# Designing a minibinder against a Sphingomonas DUF2958 protein

The target is a DUF2958 domain-containing protein from an unclassified Sphingomonas.

Target sequence, possibly one domain of the protein: MKDYFSDEELALLVENGRRSAAEPDFDPVPVARLFVPDGAASWLLTEIDPSDLDLAYGLCDAGIGLPEEGYFRLTALARPTGVLGAAAERDLRWRAPPGLTLSTFARLAAAAGRIIV

Starting binder: STRPLSLEEILEKAERDFAEFPFATSFKVDFYALLAQGDLASAQTMLEAQAARLRRRHDAEERR

Predicted starting complex, target first:
């Protein structure tokens, strides 16, 4: 499986996962973007589960016009033979604008039919 | 997380959860793909996490 995150990024994703379990209204800024090279699928990640580091949460755009928030598995995105056609890659140049939270990205994406970054 | 569930038990839980809350289409596709691959544990834990999150938000909204 690809190593998508620095130690600092992983720690933040896990802390967001811990906060999300305790605070239903917690709405953090995305930490990382993943995408399929030469494909339409992409993800904005805010959380990784503290007790299951394969279990991520964020805004998912499978390239079918229905971007939606939810849980997904990082190993599923990393497999080169999955339904995506190629393994997802980390977008190392992308950073979320300060204060632009996941729910805002989701609302913009729903209006556009795809994640807008 | 609960004990490991059988395929039939996971499907029954999914039927109840999907009737109670709106789940993303991409989530359902991923969930059924895990079941088709025989990875029941990954499917179960993913379903449990998503259902619990939707319930927490629903409960918080009702208390306001």
């Amino acid at each position: 499986m690809k190593d998508y995150f620095s130690d600092e990024e992983l720690a933040l994703l896990v802390e967001n996962g811990r906060r999300s379990a305790a605070e239903p209204d917690f709405d953090p800024v995305p930490v990382a973007r993943l995408f399929v090279p030469d494909g339409a699928a992409s993800w904005l990640l805010t959380e990784i589960d503290p007790s299951d580091l394969d279990l991520a949460y964020g805004l998912c755009d499978a390239g079918i016009g229905l971007p939606e928030e939810g849980y997904f598995r990082l190993t599923a995105l990393a497999r080169p033979t999955g339904v995506l056609g190629a393994a997802a890659e980390r977008d190392l140049r992308w950073r979320a604008p300060p204060g632009l939270t996941l729910s805002t990205f989701a609302r913009l994406a729903a209006a556009a039919g795809r994640i807008i970054v | 997380s609960t004990r490991p569930l059988s395929l039939e038990e996971i499907l029954e839980k999914a039927e109840r959860d999907f009737a109670e809350f709106p789940f993303a289409t991409s989530f359902k596709v991923d969930f059924y793909a895990l079941l088709a691959q025989g990875d029941l544990a990954s499917a179960q834990t993913m379903l449990e996490a998503q259902a619990a999150r939707l319930r927490r938000r629903h409960d918080a909204e009702e208390r306001r």

Every structure and every effect on binding described here is a model's prediction, presumably a reasonable guess, and none has been measured.

## 1. R53N and R56Q

The starting binder is our first reference. Its R53, on helix 3, forms a salt bridge with target E47, hydrogen-bonds to S20, Y57 and Y71, and lies against both tyrosines. Binder R56, a turn further on, rests on target A21.

Shortening and neutralizing both is predicted to be very harmful. The model can no longer place the binder reliably, probably because asparagine has neither the reach nor the charge to maintain that network, though R56Q may contribute.

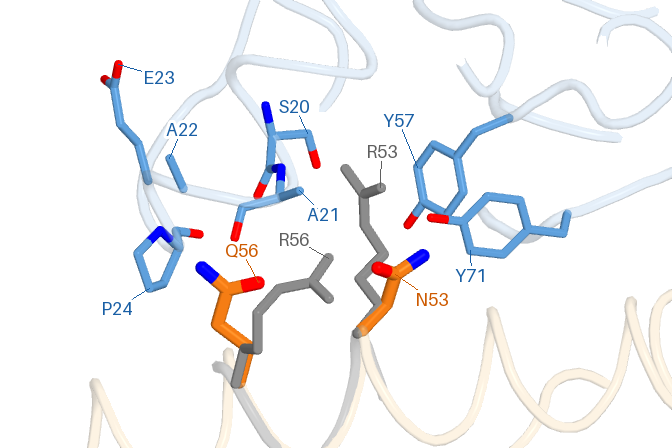
R53N and R56Q overlaid on the reference pose near target S20, A21, Y57 and Y71, with old side chains gray, new ones orange and target residues blue. Dashes in these pictures mark polar contacts in a single prediction; the text goes by what most predictions agree on, which may be fewer bonds.

## 2. R57L and A60W

Toward the end of helix 3, binder R57 has no consistent partner, while A60 sits against target P24.

Predicted affinity is much lower, and the binding mode becomes uncertain. Tryptophan may be too large for the space beside the target's loop, but its effect cannot be separated from the loss of the arginine.

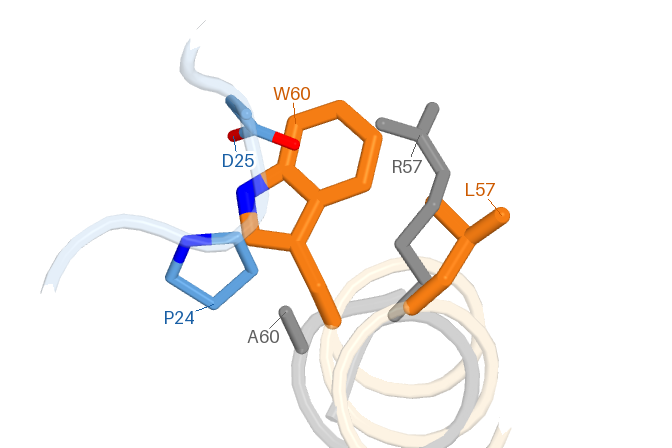
R57L and A60W overlaid on the reference pose, with target P24 and D25.

## 3. A24V and R53K

Binder A24, in the loop before helix 2, touches target E68. It becomes valine, while R53 at the tyrosine pair becomes lysine.

The design ranks far worse and has no dependable placement. Lysine keeps the charge but lacks arginine's flat, hydrogen-bonding guanidinium group, so charge alone may be insufficient. The branched valine could also be responsible.

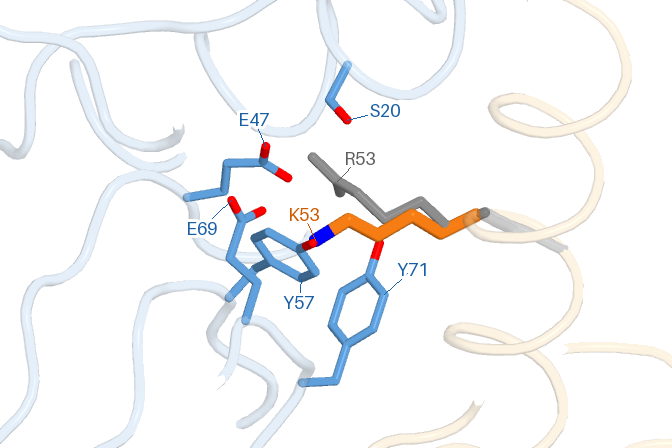
R53K overlaid on the reference pose, among target S20, E47, Y57 and Y71.

## 4. R53H

Here binder R53 changes alone, putting a small aromatic ring in place of the side chain that links target S20, E47, Y57 and Y71.

This is computed to be strongly unfavorable, and the docking is unresolved. The starting interface appears to depend on the arginine, and histidine is shorter and usually uncharged.

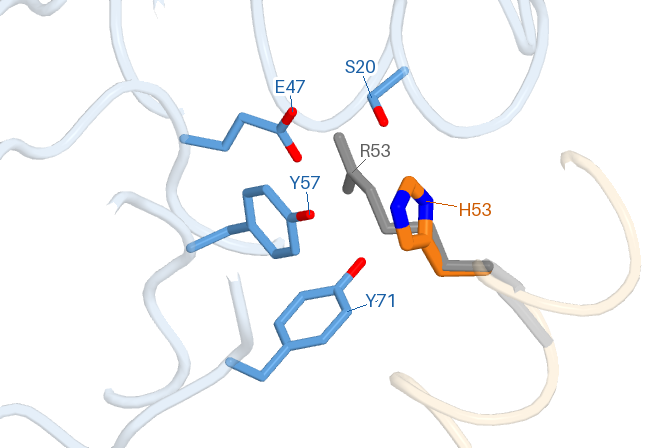
R53H overlaid on the reference pose, with target S20, E47, Y57 and Y71.

## 5. A24P, R53E and R64K

Binder A24 contacts target E68, R53 pairs with target E47, and the C-terminal R64 pairs with target D25.

Predicted affinity decreases sharply, with no trustworthy complex to inspect. The likeliest cause is the charge reversal at 53, which would set two carboxylates side by side, although the three mutations are confounded.

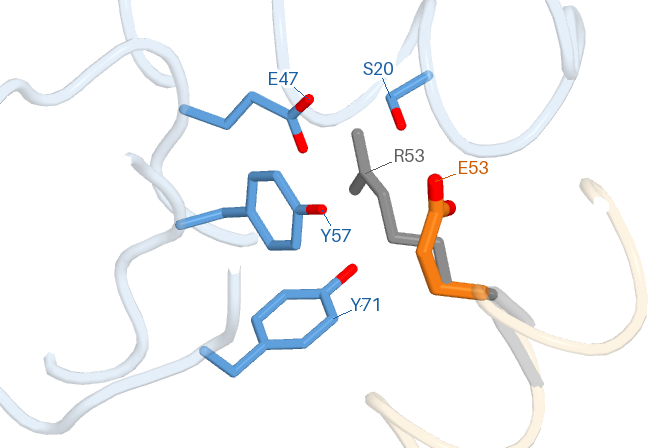
R53E overlaid on the reference pose, beside target E47, Y57 and Y71.

## 6. S26P

Binder S26, near the start of helix 2, only grazes target C60.

Proline here is predicted to be harmful, and the binder's position becomes doubtful. Removing a backbone NH and restricting the chain may disturb the neighboring T25, which makes a main-chain hydrogen bond to target E68.

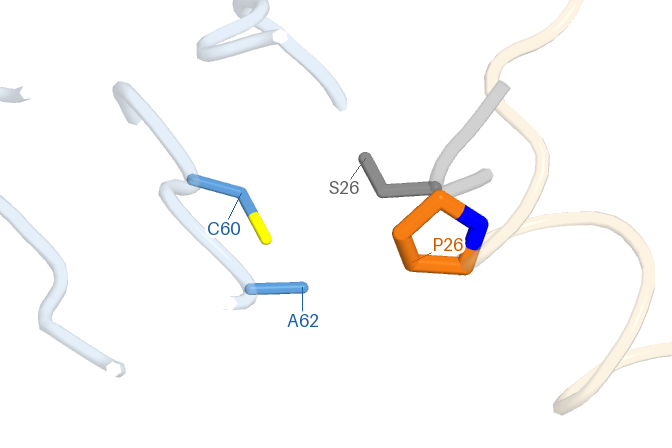
S26P near target C60 and A62.

## 7. A24P

This design puts proline at binder A24, the loop residue lying against target E68, and changes nothing else.

Predicted affinity is higher, and the design becomes the reference. The proline still touches E68, while binder F27 loses its packing against target Y71 and R53 loses its hydrogen bond to target S20. These contacts do not explain the gain; proline may stiffen the loop in a useful shape.

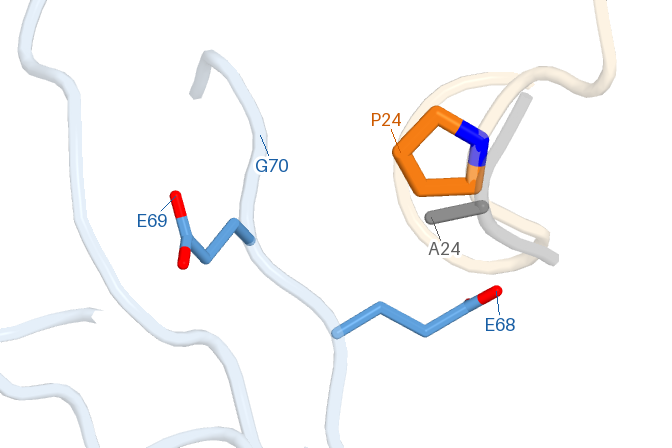
A24P beside target E68, E69 and G70.

## 8. R53V and A60L

In the new reference, binder R53 still engages target E47, Y57 and Y71, and A60 still meets target P24.

With both made aliphatic and branched, the design ranks much worse and finds no clear binding mode. Valine can neither hydrogen-bond to the tyrosines nor pair with E47, which is a plausible cause, and leucine may add crowding.

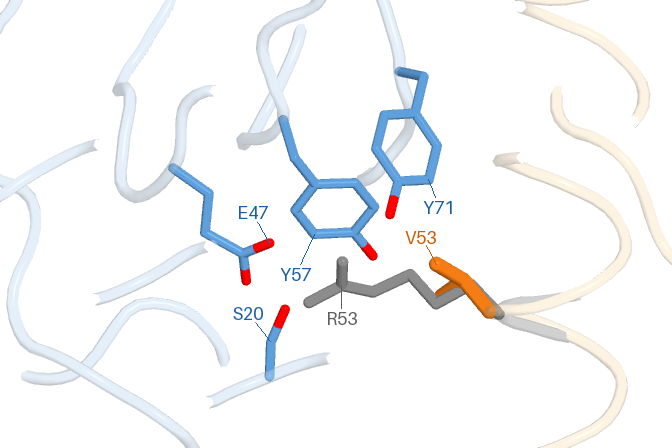
R53V overlaid on the reference pose, with target E47, Y57 and Y71.

## 9. R53H with proline at 24

Histidine again replaces the binder arginine that bridges target E47 and the two tyrosines, now with A24P present.

Predicted affinity is again far lower, and the placement is unreliable. Whatever the proline contributes, it does not seem to cover the loss of the arginine.

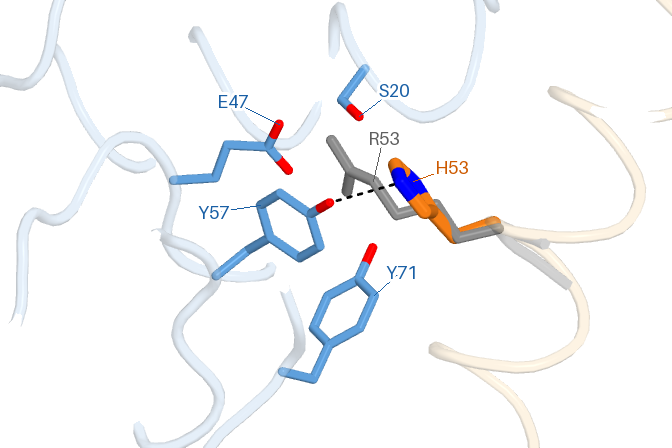
R53H among target S20, E47, Y57 and Y71.

## 10. S26Q, T45R and R53H

Binder S26 lightly brushes target C60 and E68, and T45 on helix 3 hydrogen-bonds to target R73. Both change along with R53, the partner of target E47, Y57 and Y71.

The combination is computed to be favorable and takes over as the reference. Binder Q26 reaches target C60 and A62, and R45 forms a salt bridge with target D49 while lying against D52. Binder H53 gives up E47 but contacts both tyrosines and hydrogen-bonds to Y57, and R56 gains a hydrogen bond to the backbone of target S20.

Since R53H alone is strongly unfavorable in the same background, S26Q, T45R or both must compensate. Their added contacts probably make the interface less dependent on position 53.

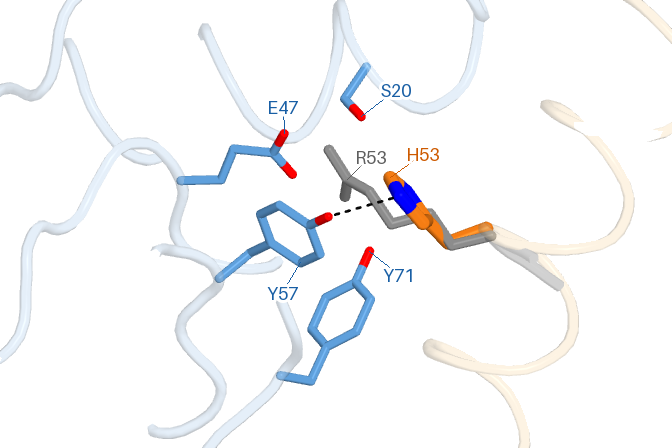
R53H with target S20, E47, Y57 and Y71.

## 11. L34N and Q50R

Binder L34 on helix 2 just reaches target R73. Binder Q50 on helix 3 lies against target Y71 and hydrogen-bonds to its backbone.

The pair is predicted to be severely harmful, leaving the complex poorly defined. Arginine may not fit where glutamine meets the target strand, and asparagine is a poorer helix former than leucine. Either could account for the result.

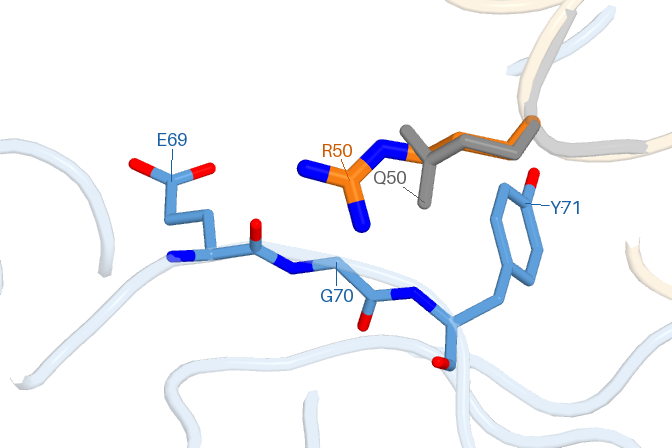
Q50R overlaid on the reference pose, along target E69, G70 and Y71.

## 12. T25I and R57L

Binder T25 touches target L66 and makes a main-chain hydrogen bond to E68. Binder R57 forms a salt bridge with target E69 in this reference.

Predicted affinity decreases greatly. Binder I25 retains both contacts, whereas L57 loses the salt bridge and only skims target P24. The lost charge pair is the visible suspect, but threonine's hydroxyl may also help stabilize the start of helix 2.

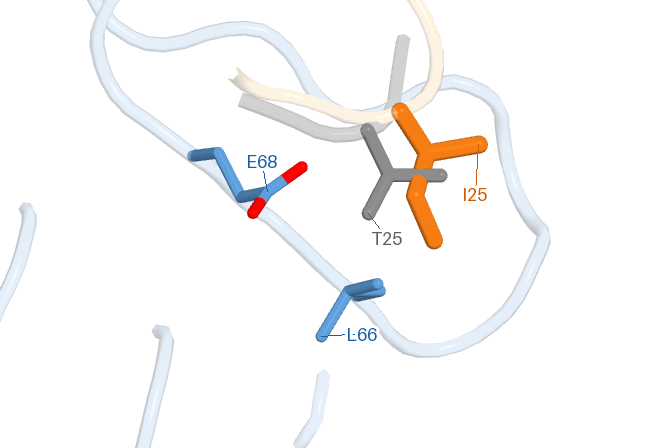
T25I next to target L66 and E68.

## 13. Q37E and S42A

Binder Q37, on helix 2, makes only glancing contact with target R79. Binder S42, early in helix 3, lies against target R73 and hydrogen-bonds to it through the backbone.

This design ranks better, and both mutations enter the reference. Binder E37 forms a salt bridge with R79, while A42 keeps both interactions with R73, so the serine hydroxyl looks dispensable. The new charge pair and alanine's preference for helices could each help.

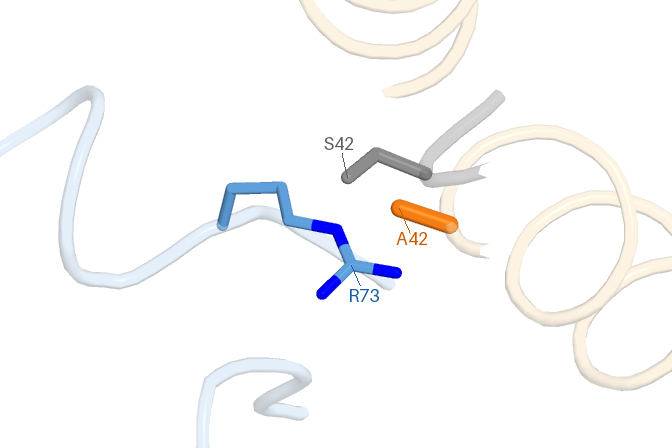
S42A against target R73.

## 14. L34M, A49L and R57I

Binder L34 now rests on target R73, A49 sits against target Y71, and R57 has no persistent contact in this reference.

Together the mutations are computed to be highly unfavorable, and no convincing pose emerges. Alanine may be what lets helix 3 approach Y71 closely, with leucine forcing it away, but the other two changes could matter too.

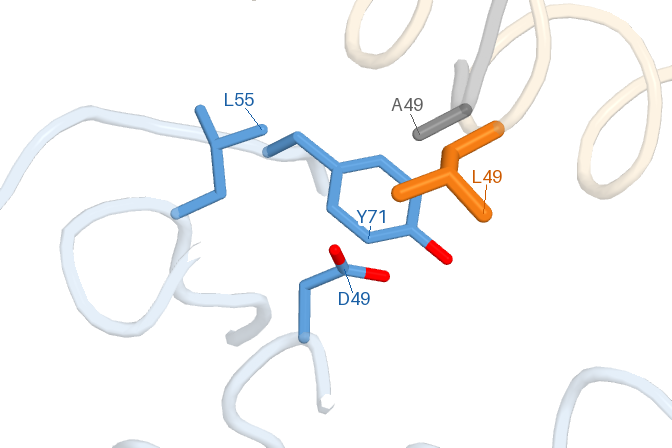
A49L near target D49, L55 and Y71.

## 15. M46L

Binder M46, on helix 3, makes a hydrophobic contact with target L55.

Conservative as the mutation looks, predicted affinity is much lower and the model cannot settle on a placement. Shape seems to matter beyond hydrophobicity: methionine's slender, flexible chain may fit where branched leucine cannot.

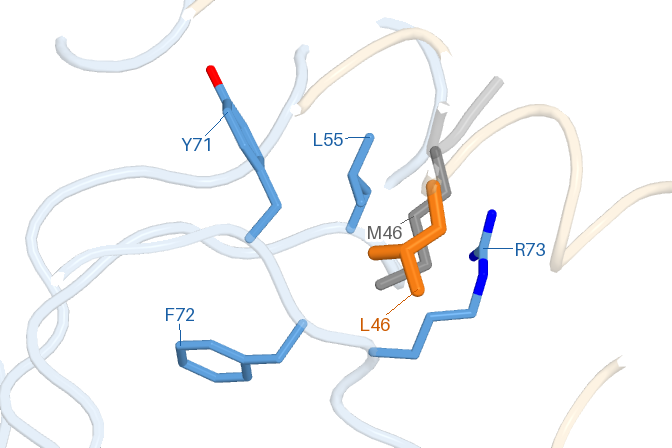
M46L among target L55, Y71, F72 and R73.

## 16. E37K, M46W and A49M

Binder E37 pairs with target R79, M46 touches target L55, and A49 touches target Y71.

The design ranks far below the reference, with an uncertain binding mode. Lysine would face a like charge, and two larger side chains would have to fit between helix 3 and the target's strands. Repulsion and crowding are both plausible.

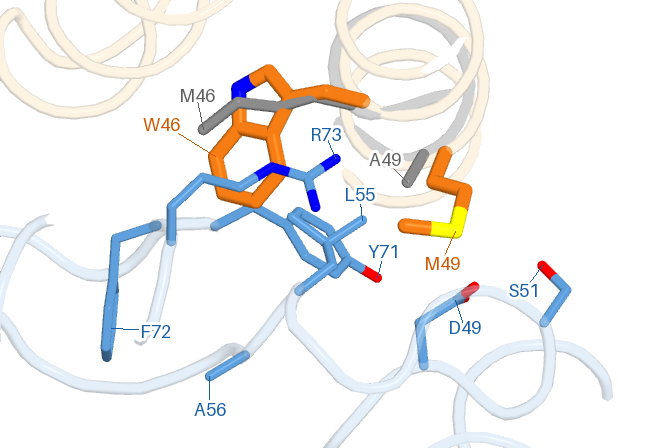
M46W and A49M overlaid on the reference pose, near target L55, Y71, F72 and R73.

## 17. Q26H

Binder Q26, at the start of helix 2, lies against target C60.

Histidine is predicted to be harmless but no improvement, so glutamine stays. The ring touches target E68 and F72 as well as C60. The site seems to accept either polar side chain, and the extra contacts bring no evident gain.

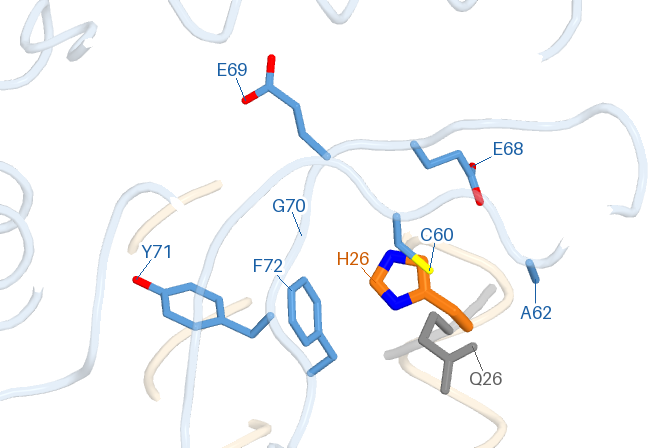
Q26H with target C60, E68 and F72.

## 18. R45H

Binder R45 forms a salt bridge with target D49, hydrogen-bonds to S51 and leans on D52.

Predicted affinity is essentially unchanged, and the reference keeps arginine. Binder H45 hydrogen-bonds to target D49 and S51. Elsewhere, binder M46 gains contact with target Y71 and A42 loses its backbone bond to target R73. A hydrogen-bonding side chain may serve this acidic loop about as well as a full charge.

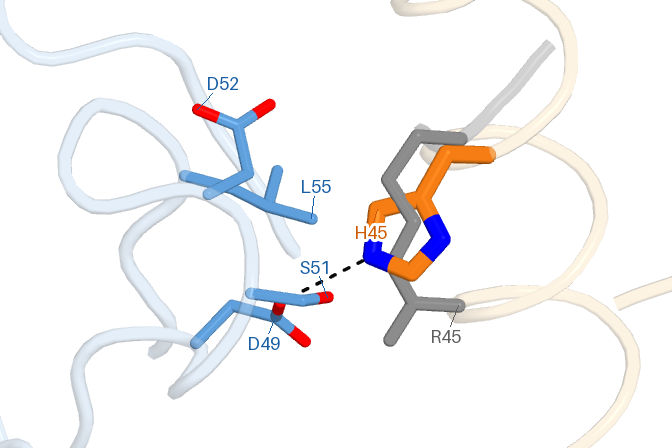
R45H beside target D49, S51 and D52.

## 19. F27V and D30S

On helix 2, binder F27 makes only marginal contact with target Y71, as does D30 with target F72.

Predicted affinity increases, making this the new reference. Binder V27 fits against target G70, S30 has no regular partner, and Q26 gains a main-chain hydrogen bond to target E68. Smaller side chains may let helix 2 settle onto the strand, and removing a negative charge may help against an acidic target. Neither mutation is tested alone.

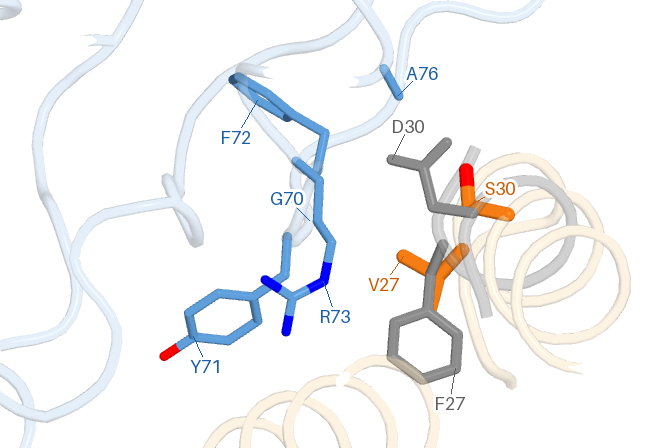
F27V and D30S along target G70, Y71, F72 and R73.

## What the predictions favor

Design 19 is the best overall. It carries A24P, S26Q, F27V, D30S, Q37E, S42A, T45R and R53H, ranks far better than the start, and has a confidently predicted interface.

Final binder: STRPLSLEEILEKAERDFAEFPFPTQVKVSFYALLAEGDLAAAQRMLEAQAAHLRRRHDAEERR

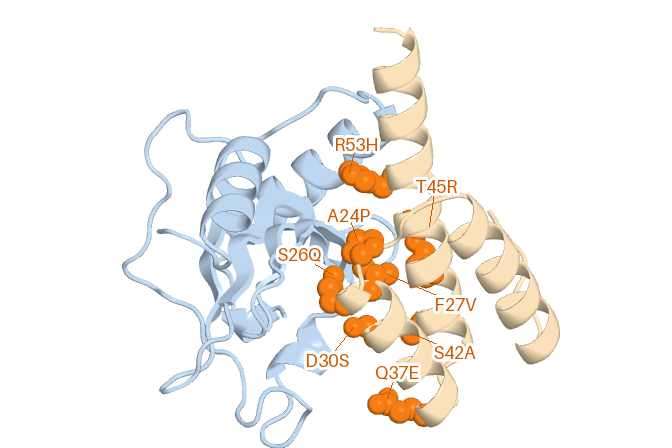
The final complex, with the target pale blue, the binder pale orange and side chains that differ from the start as orange spheres.

The modelled interface centers on the target strand from E68 to R73. At the start of binder helix 2, the predictions favor proline at 24, threonine at 25 and glutamine or histidine at 26, with main-chain hydrogen bonds to target E68. Smaller residues at 27 and 30 are favored as a pair.

On helix 3, they favor methionine at 46 against target L55, with alanine at 49 and glutamine at 50 against target Y71, although those two are only changed alongside other positions. Position 53 suits a flat, hydrogen-bonding side chain against target Y57 and Y71: arginine, or histidine when accompanied by the changes at 26 and 45.

Around the edges, the best design matches the target's charges, with binder E37 facing target R79 and binder R45, R57 and R64 facing target D49, E69 and D25. Histidine also serves at 45.

The predictions argue against proline at 26, leucine at 46 and replacing R53 without support elsewhere. With less certainty, because these come in combination, they also disfavor added bulk at 46, 49, 50 or 60, hydrophobic residues at 57, and like charges facing target E47 or R79.